Swapping residues in a nanobody against a cupin protein

The target is a cupin domain-containing protein from Gammaproteobacteria.

Target sequence: MTNPSMHPSIHRPDEADSYSFREGCDILETWNSPNDPALSIARATVPVGVTTSVHWLEGTTERYLILSGHGLARIGDLPETQVQPGDVIHIPPDCRQSIQNTGSVPLVFLALCTPKFDPAVYHQIDD

Starting nanobody, numbered sequentially along the chain: QVQLQESGGGLVQPGGSLRLSCAASGTSYKFWHLGWYRQAPGKERELVASINFNGNTKYAESVEGRFTISRDNVKNTLYLQMNSLKPEDTAMYYCRDFVSNSWGQGTQVTVSS

Co-folded model of the target and the binder:
């Protein structure tokens, strides 16, 4: 065993731990553990009509797995692209990203980061 | 990994004040979302206050108006100013980093009646 924290476990995220990230985007860290440095998972909820801040993650690959709602993804130099439940948006390290809720219900997606998300790597344009 | 160390607990009379500190460290640590929890004997751990990198705060109803959470981004230190302390505030107080789900070892606050 090369890492003493590599034991199986079941984590049950507590909704009370959700936090507001910028006006209108709520984040729940569903899996971000020192015991699994390779990957983290957060659930993001974007209210109707809201667009997330343009940002990038230094050295971290992110994927949005769309769970519900509809959005308009703005990823690097790609054309703006509509996304829907089941879609996966792959975002390489250091790539600018934002997503707009274009539907009539909350846009909910999982953000999967490799390596696990560390706030130190988060950068956004208006900072 | 994020490492958290609480300090500032102690014995205080009802109506008194204490200021708790939580030093956050780790490679390239950047304050994001931290909070204070407390656990009284025989009770479940409960959220007392939290603050994110935008400065948005959240307080338990039982402490609102009496406790103030704040931060110092230069020192990477989270604070909890506790005023008008009551015996019901007696508990072990813990600092938590919400992103990594890391906890400090706790600091005891005892309000004697």
């Amino acid at each position: 065993m090369t890492n003493p924290s590599m034991h199986p476990s079941i984590h049950r995220p507590d909704e009370a731990d959700s936090y507001s990230f910028r006006e209108g985007c709520d984040i729940l860290e569903t899996w971000n553990s020192p015991n699994d440095p390779a990957l983290s998972i957060a659930r993001a909820t974007v209210p109707v009509g809201v667009t997330t801040s343009v940002h990038w993650l230094e050295g971290t690959t992110e994927r949005y797995l769309i769970l519900s709602g509809h959005g308009l993804a703005r990823i690097g130099d790609l054309p703006e692209t509509q996304v829907q439940p089941g879609d996966v948006i792959h975002i390489p390290p250091d790539c600018r990203q934002s997503i707009q809720n274009t539907g009539s219900v909350p846009l909910v997606f999982l953000a999967l980061c490799t390596p696990k998300f560390d706030p130190a790597v988060y950068h956004q344009i208006d900072d | 990994q994020v490492q958290l160390q609480e300090s500032g607990g102690g014995l205080v009379q009802p109506g008194g004040s204490l200021r708790l500190s939580c030093a956050a460290s780790g490679t390239s640590y950047k304050f994001w979302h931290l909070g204070w929890y407390r656990q009284a004997p025989g009770k479940e751990r409960e959220l007392v206050a939290s603050i994110n990198f935008n400065g948005n705060t959240k307080y338990a109803e039982s402490v609102e108006g009496r406790f103030t959470i704040s931060r110092d981004n230069v020192k990477n230190t989270l604070y909890l100013q506790m005023n008008s302390l009551k015996p019901e505030d007696t508990a072990m107080y813990y600092c938590r980093d919400f992103v990594s789900n890391s906890w400090g070892q706790g600091t005891q606050v005892t309000v004697s009646s």

All structures and binding effects described here are computed predictions and should not be taken as laboratory results.

The starting nanobody serves as the current lead, and the first design gives it R96K. In CDR3, R96 forms a salt bridge with the target's D17. The swap is predicted to diminish binding sharply, and the variant cannot be placed reliably on the target. Lysine keeps the charge, so arginine's reach or shape may matter in this setting.

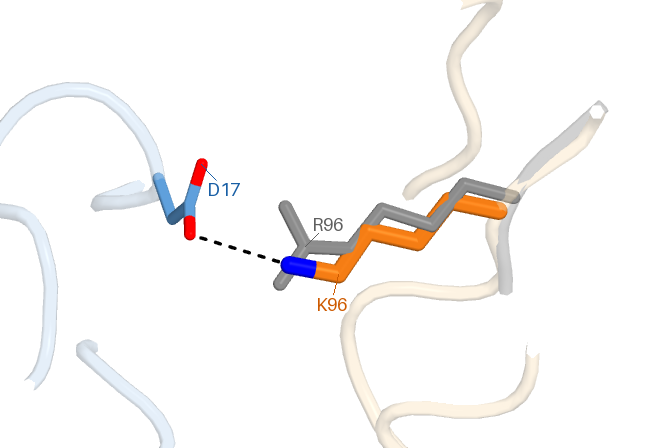
R96K near target D17, with the old side chain gray, the new one orange and the target blue, as in all close-ups. The close-ups each come from a single predicted structure, whose polar contacts are dashed; the discussion ignores those that don't recur across predictions.

The next design pairs S28V in CDR1 with N101T in CDR3. S28 only grazes the target's A120, while N101 brushes target H11 and N32. Together the swaps are expected to reduce affinity greatly, and no dependable complex emerges. Both add branching next to the backbone, which might disturb the loops.

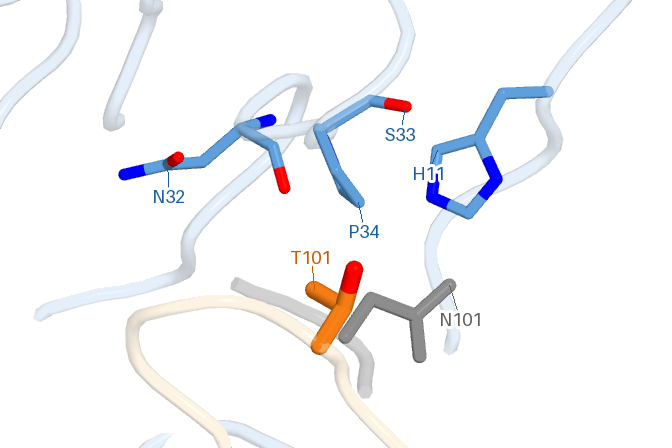
N101T overlaid on the earlier pose, with target H11, N32, S33 and P34.

S28D comes with N56F in CDR2, where the asparagine lightly touches the target's S20. This combination is predicted to be deleterious, and its binding geometry is uncertain. Neither a charge nor a large ring has an obvious partner at these fringe positions, so either could be responsible.

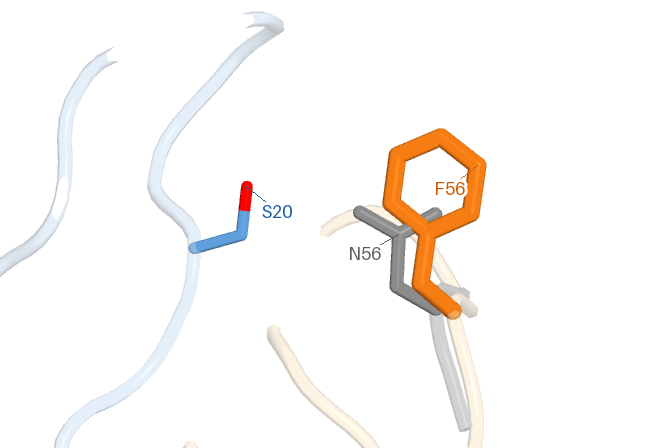
N56F overlaid on the earlier pose, with target S20.

Another design combines S28E with V99D. V99, in CDR3, rests against the target's F117 and P119 and hydrogen-bonds through its backbone to target N32. A steep fall in affinity is expected, with no well-defined complex. Burying a carboxylate against nonpolar rings is plausibly costly, though S28E may contribute.

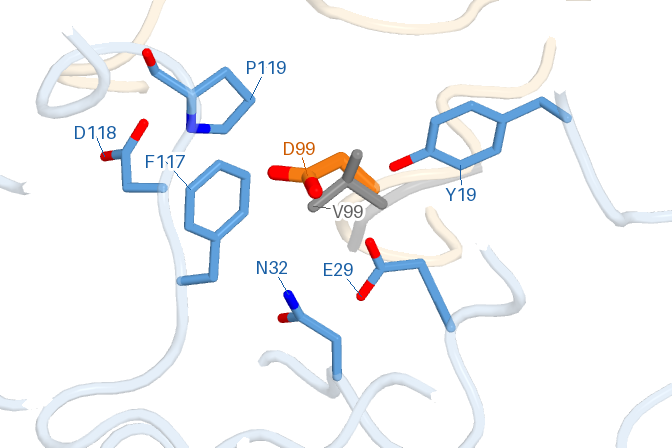
V99D overlaid on the earlier pose, with target Y19, E29, N32, F117, D118 and P119.

W32F in CDR1 is tried with S102A in CDR3. The binder's W32 nestles among target Y19, F21, F117, P119 and Y122 and hydrogen-bonds to Y19, whereas S102 just skims target P34. The pair is predicted to diminish binding and yields no trustworthy placement. Phenylalanine probably covers this broad patch less fully than tryptophan.

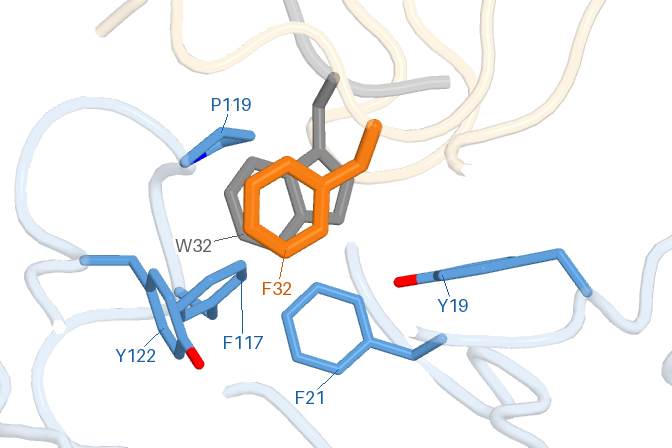
W32F with target Y19, F21, F117, P119 and Y122.

F53L and S102G follow, the first replacing a CDR2 ring that lies against the target's F21. The design is predicted to be strongly deleterious, and its position on the target is unresolved. Leucine gives up ring-to-ring contact and glycine may loosen CDR3, but the effects cannot be separated.

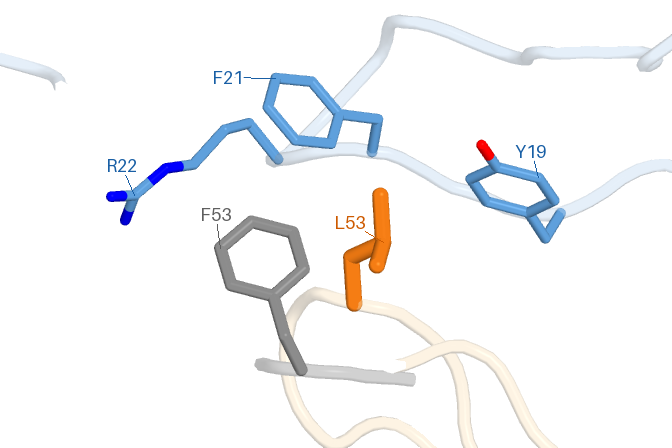
F53L overlaid on the earlier pose, with target Y19, F21 and R22.

F53Y adds a hydroxyl to that same ring, alongside S100T in CDR3. S100 sits loosely beside target N32, S33, P34 and K116. Affinity is expected to drop substantially, and no reliable complex forms in the prediction. The hydroxyl may be hard to accommodate, although this pair alone cannot show that.

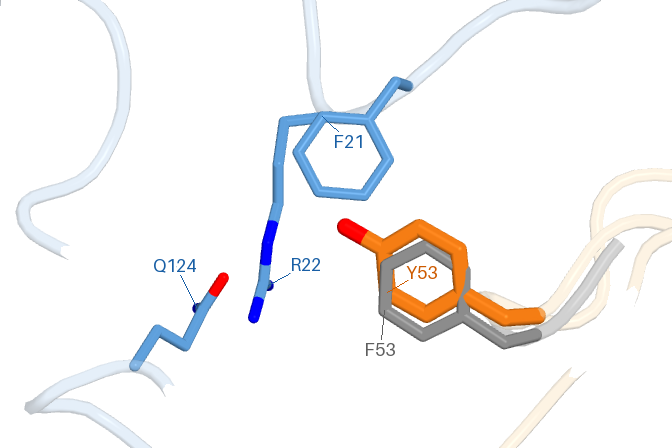
F53Y overlaid on the earlier pose, with target F21, R22 and Q124.

R96F puts a ring in place of the arginine that pairs with the target's D17. It is predicted to diminish binding severely, leaving the placement in doubt. With lysine also faring poorly, the starting design seems to depend on arginine here, whether for the salt bridge or for the shape of CDR3.

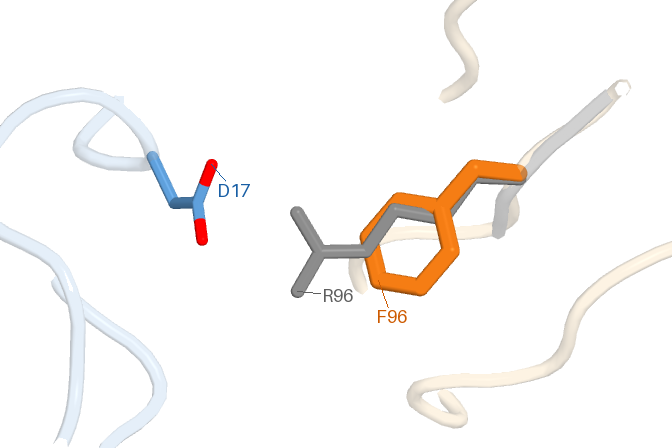
R96F overlaid on the earlier pose, with target D17.

N54E changes a CDR2 residue in glancing contact with target F21 and R22. The prediction is that it is deleterious, with no clear binding geometry. Glutamate might seem a natural partner for the target's arginine, but it may be too long for this spot.

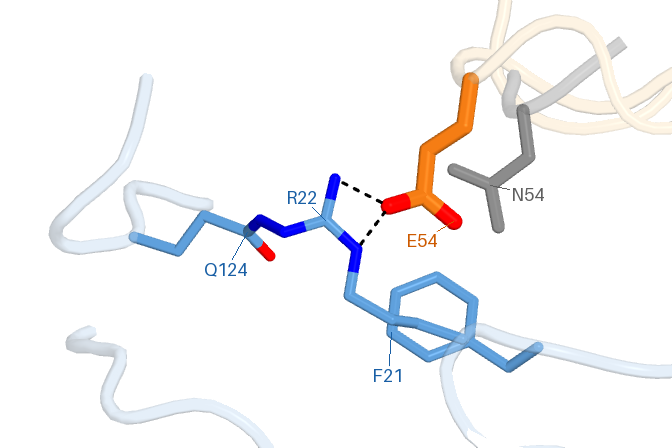
N54E with target F21, R22 and Q124.

N52D in CDR2 is now combined with S100T. N52 hydrogen-bonds to the backbone of the target's S20, and S100 has only its loose contacts around target N32 and K116. This design is predicted to boost binding and becomes the current lead, so both swaps are carried forward. D52 keeps the backbone bond, while T100 leans on target D118 and bonds through its own backbone to target K116.

Other contacts shift too. The binder's N54 gains hydrogen bonds to target S20 and the backbone of F21, and its H33 settles against target D17. Binder W32 and Y37 lose their bonds to target Y19 and D17, respectively, and binder Q1 leaves target P34. Better seating of CDR2 and CDR3 is a likely explanation, though neither swap can take the credit alone. The result also points toward F53Y as the liability in the earlier pairing with S100T.

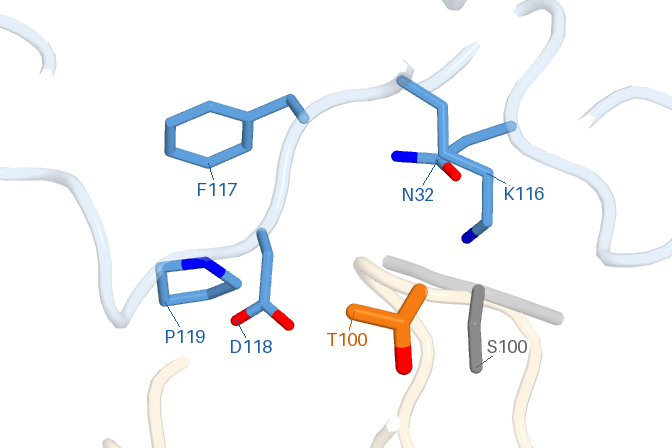
S100T with target N32, K116, F117, D118 and P119.

On the current lead, S28V is tried alone, at the serine that grazes the target's A120. It is expected to reduce affinity markedly, and the complex is no longer well defined. So slight a contact does not explain this, and serine may instead support the conformation of CDR1.

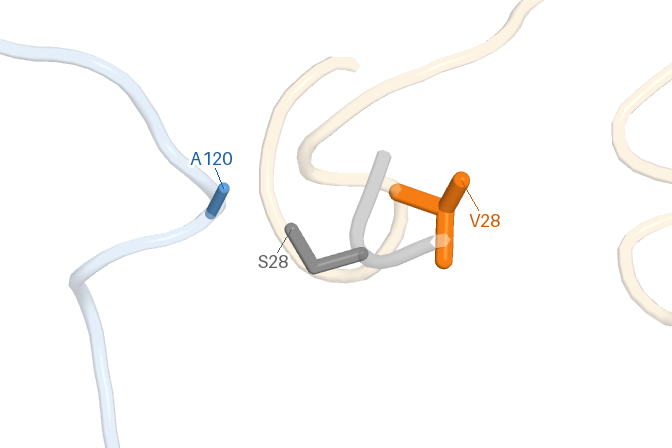
S28V overlaid on the earlier pose, with target A120.

N54Y replaces the asparagine that now hydrogen-bonds to target S20 and F21. The swap is predicted to be highly deleterious and gives no credible placement. Like glutamate, tyrosine is probably too large to make close polar contacts along this target strand.

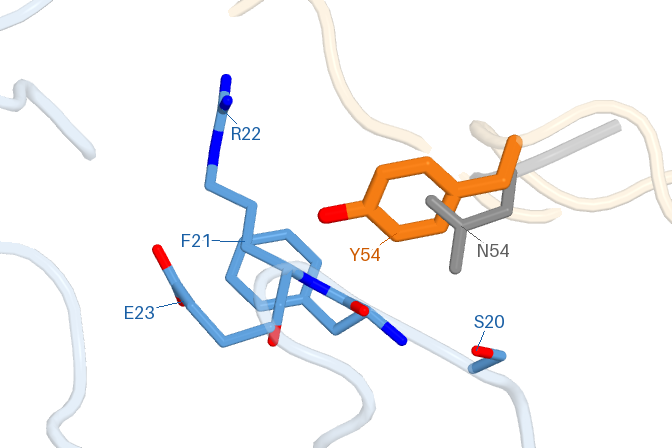
N54Y overlaid on the earlier pose, with target S20, F21, R22 and E23.

F53E and V99R introduce charges at two nonpolar positions. In the current lead, F53 lies against target F21 and R22, and V99 against target Y19, E29, F117 and P119. A major loss of affinity is expected, and the binding geometry is unclear. Although each new charge has an opposite one nearby, the lost hydrophobic packing likely outweighs any attraction.

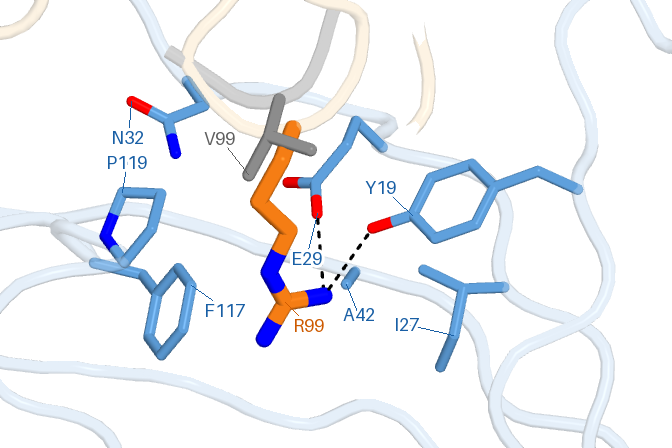
V99R with target Y19, I27, E29, N32, A42, F117 and P119.

D52S shortens the side chain that bonds to the backbone of target S20. Binding is predicted to diminish greatly, with no dependable complex. Asparagine and aspartate both make this bond, so serine may simply fall short of it.

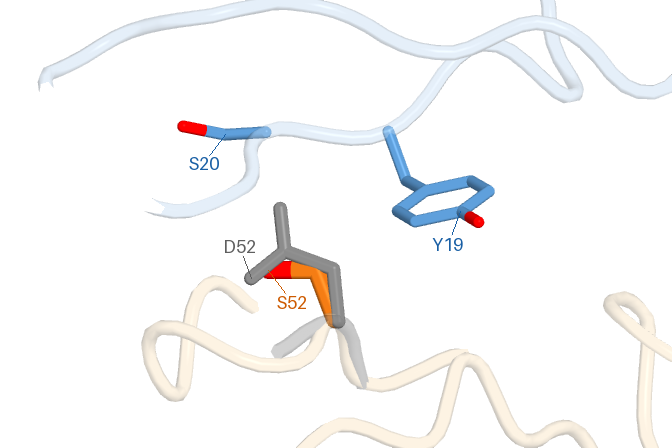
D52S overlaid on the earlier pose, with target Y19 and S20.

F53W enlarges the ring beside target F21 and R22, while R96I replaces the salt-bridge partner of target D17. The design is expected to reduce affinity. W53 keeps the same neighbors and D52 gains packing on target Y19 and S20, but I96 makes no lasting contact and binder F98 comes away from target D17. The loss may arise around D17, though the larger ring could share the blame.

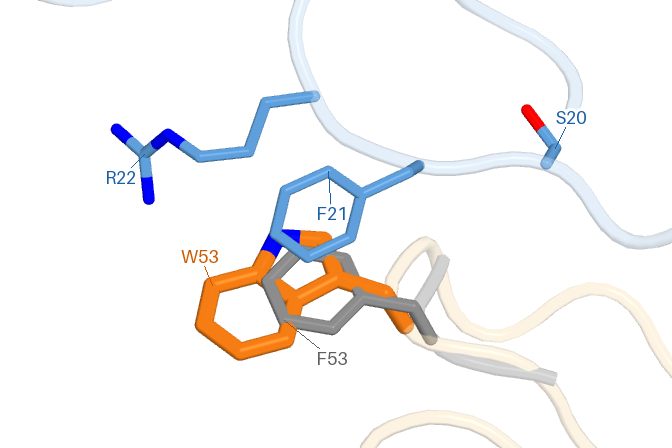
F53W with target S20, F21 and R22.

K30F alters a CDR1 lysine that lies along target P119 and A120 and hydrogen-bonds to the backbone of target Y122. It is predicted to be deleterious. F30 finds no stable contact, and the binder's Y29 takes over at P119 and A120. D52 gains contact with target Y19, but V99 and T100 lose target E29 and D118, respectively. Lysine probably suits this site because it offers both a slim nonpolar stem and a hydrogen-bonding tip.

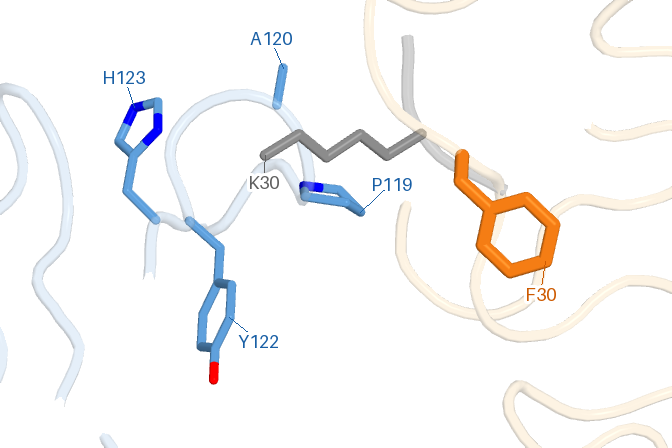
K30F with target P119, A120, Y122 and H123.

F98M swaps a CDR3 ring that presses on the target's D17. The change is predicted to boost binding strongly, and this design becomes the current lead. M98 only brushes target D17 and E29, D52 gains packing on target Y19 and S20, and the R96 salt bridge disappears. These contacts do not fully explain the gain, but a flexible methionine may fit beside acidic residues more easily than a rigid ring. The salt bridge appears dispensable in this design.

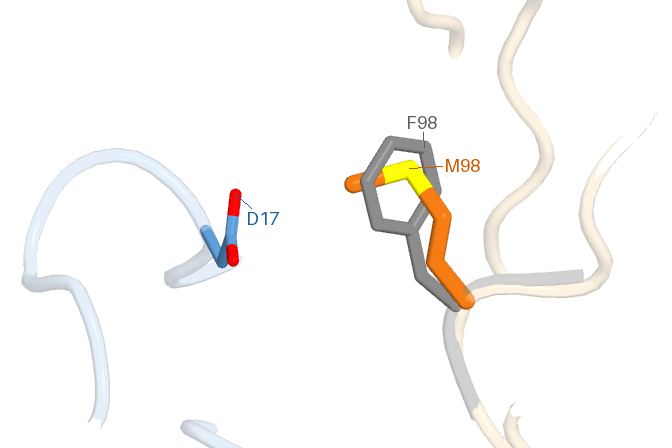
F98M with target D17.

With M98 in place, K30I and W32S change the CDR1 residues that together cover target Y19, F21, F117, P119, A120 and Y122. They are expected to reduce affinity drastically, and the variant has no reliable placement. Isoleucine cannot make the lysine's hydrogen bond, and serine likely leaves much of the aromatic patch bare.

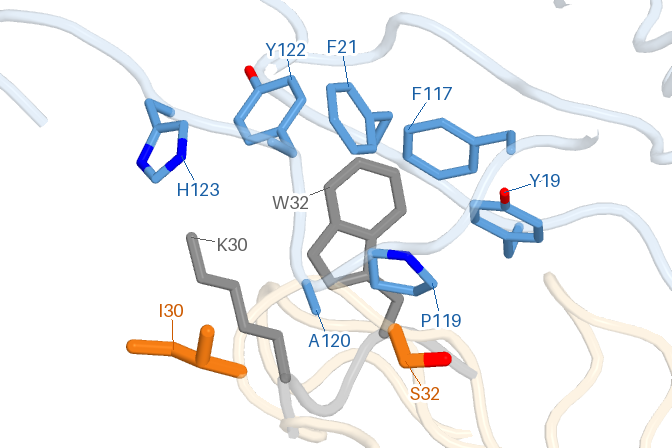
W32S and K30I with target Y19, F21, F117, P119, A120, Y122 and H123.

W32Y changes the tryptophan on that patch, and N101T changes a residue now resting on target P34. The pair is predicted to be strongly deleterious. Y32 still meets target F21, F117 and P119 but loses Y19 and Y122, and T100 slips off target D118. T101 stays on P34, and new hydrogen bonds link T101 and binder K58 to the backbones of target N32 and S18, respectively. These gains apparently cannot offset the smaller ring's reduced coverage, though neither swap is tested alone.

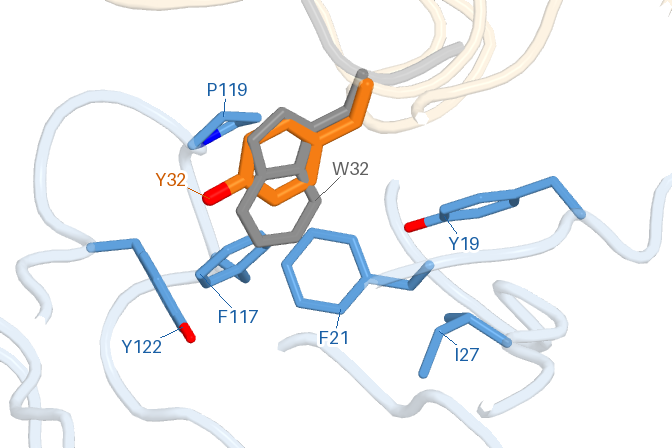
W32Y with target Y19, F21, I27, F117, P119 and Y122.

The best design overall carries N52D, F98M and S100T. It is expected to have much higher affinity than the starting nanobody, and its interface is predicted with confidence.

Final sequence: QVQLQESGGGLVQPGGSLRLSCAASGTSYKFWHLGWYRQAPGKERELVASIDFNGNTKYAESVEGRFTISRDNVKNTLYLQMNSLKPEDTAMYYCRDMVTNSWGQGTQVTVSS

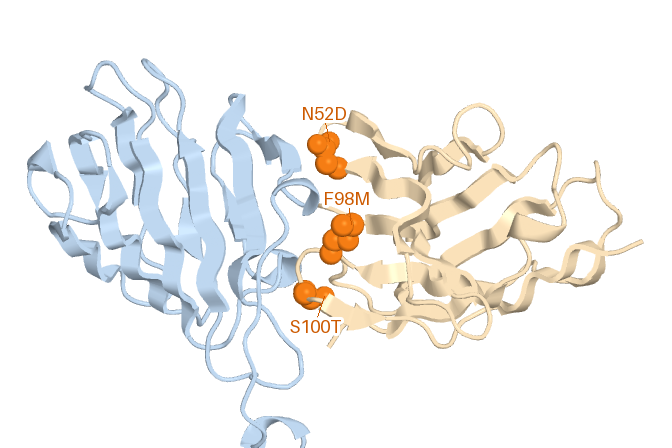
The final complex, with the target pale blue, the binder pale orange and side chains that differ from the start as orange spheres.

Against this target, the predictions favor covering the nonpolar patch of Y19, F21, F117, P119 and Y122 with a tryptophan at binder position 32, flanked by phenylalanine at 53 and a small hydrophobic valine at 99. They also favor polar side chains that reach the target's backbone: lysine at 30 for Y122, and aspartate at 52 and asparagine at 54 for the strand at S20 and F21. In CDR3, methionine is preferred to phenylalanine at 98, beside target D17, and threonine at 100 fits against target K116 and D118, although its benefit appears only together with D52.

The predictions argue against shrinking W32, putting charges at 53 or 99, enlarging N54 or shortening D52. The binder's S28 and R96 are also best kept, since every design that replaces them fares worse, even though neither makes a firm contact in the final complex.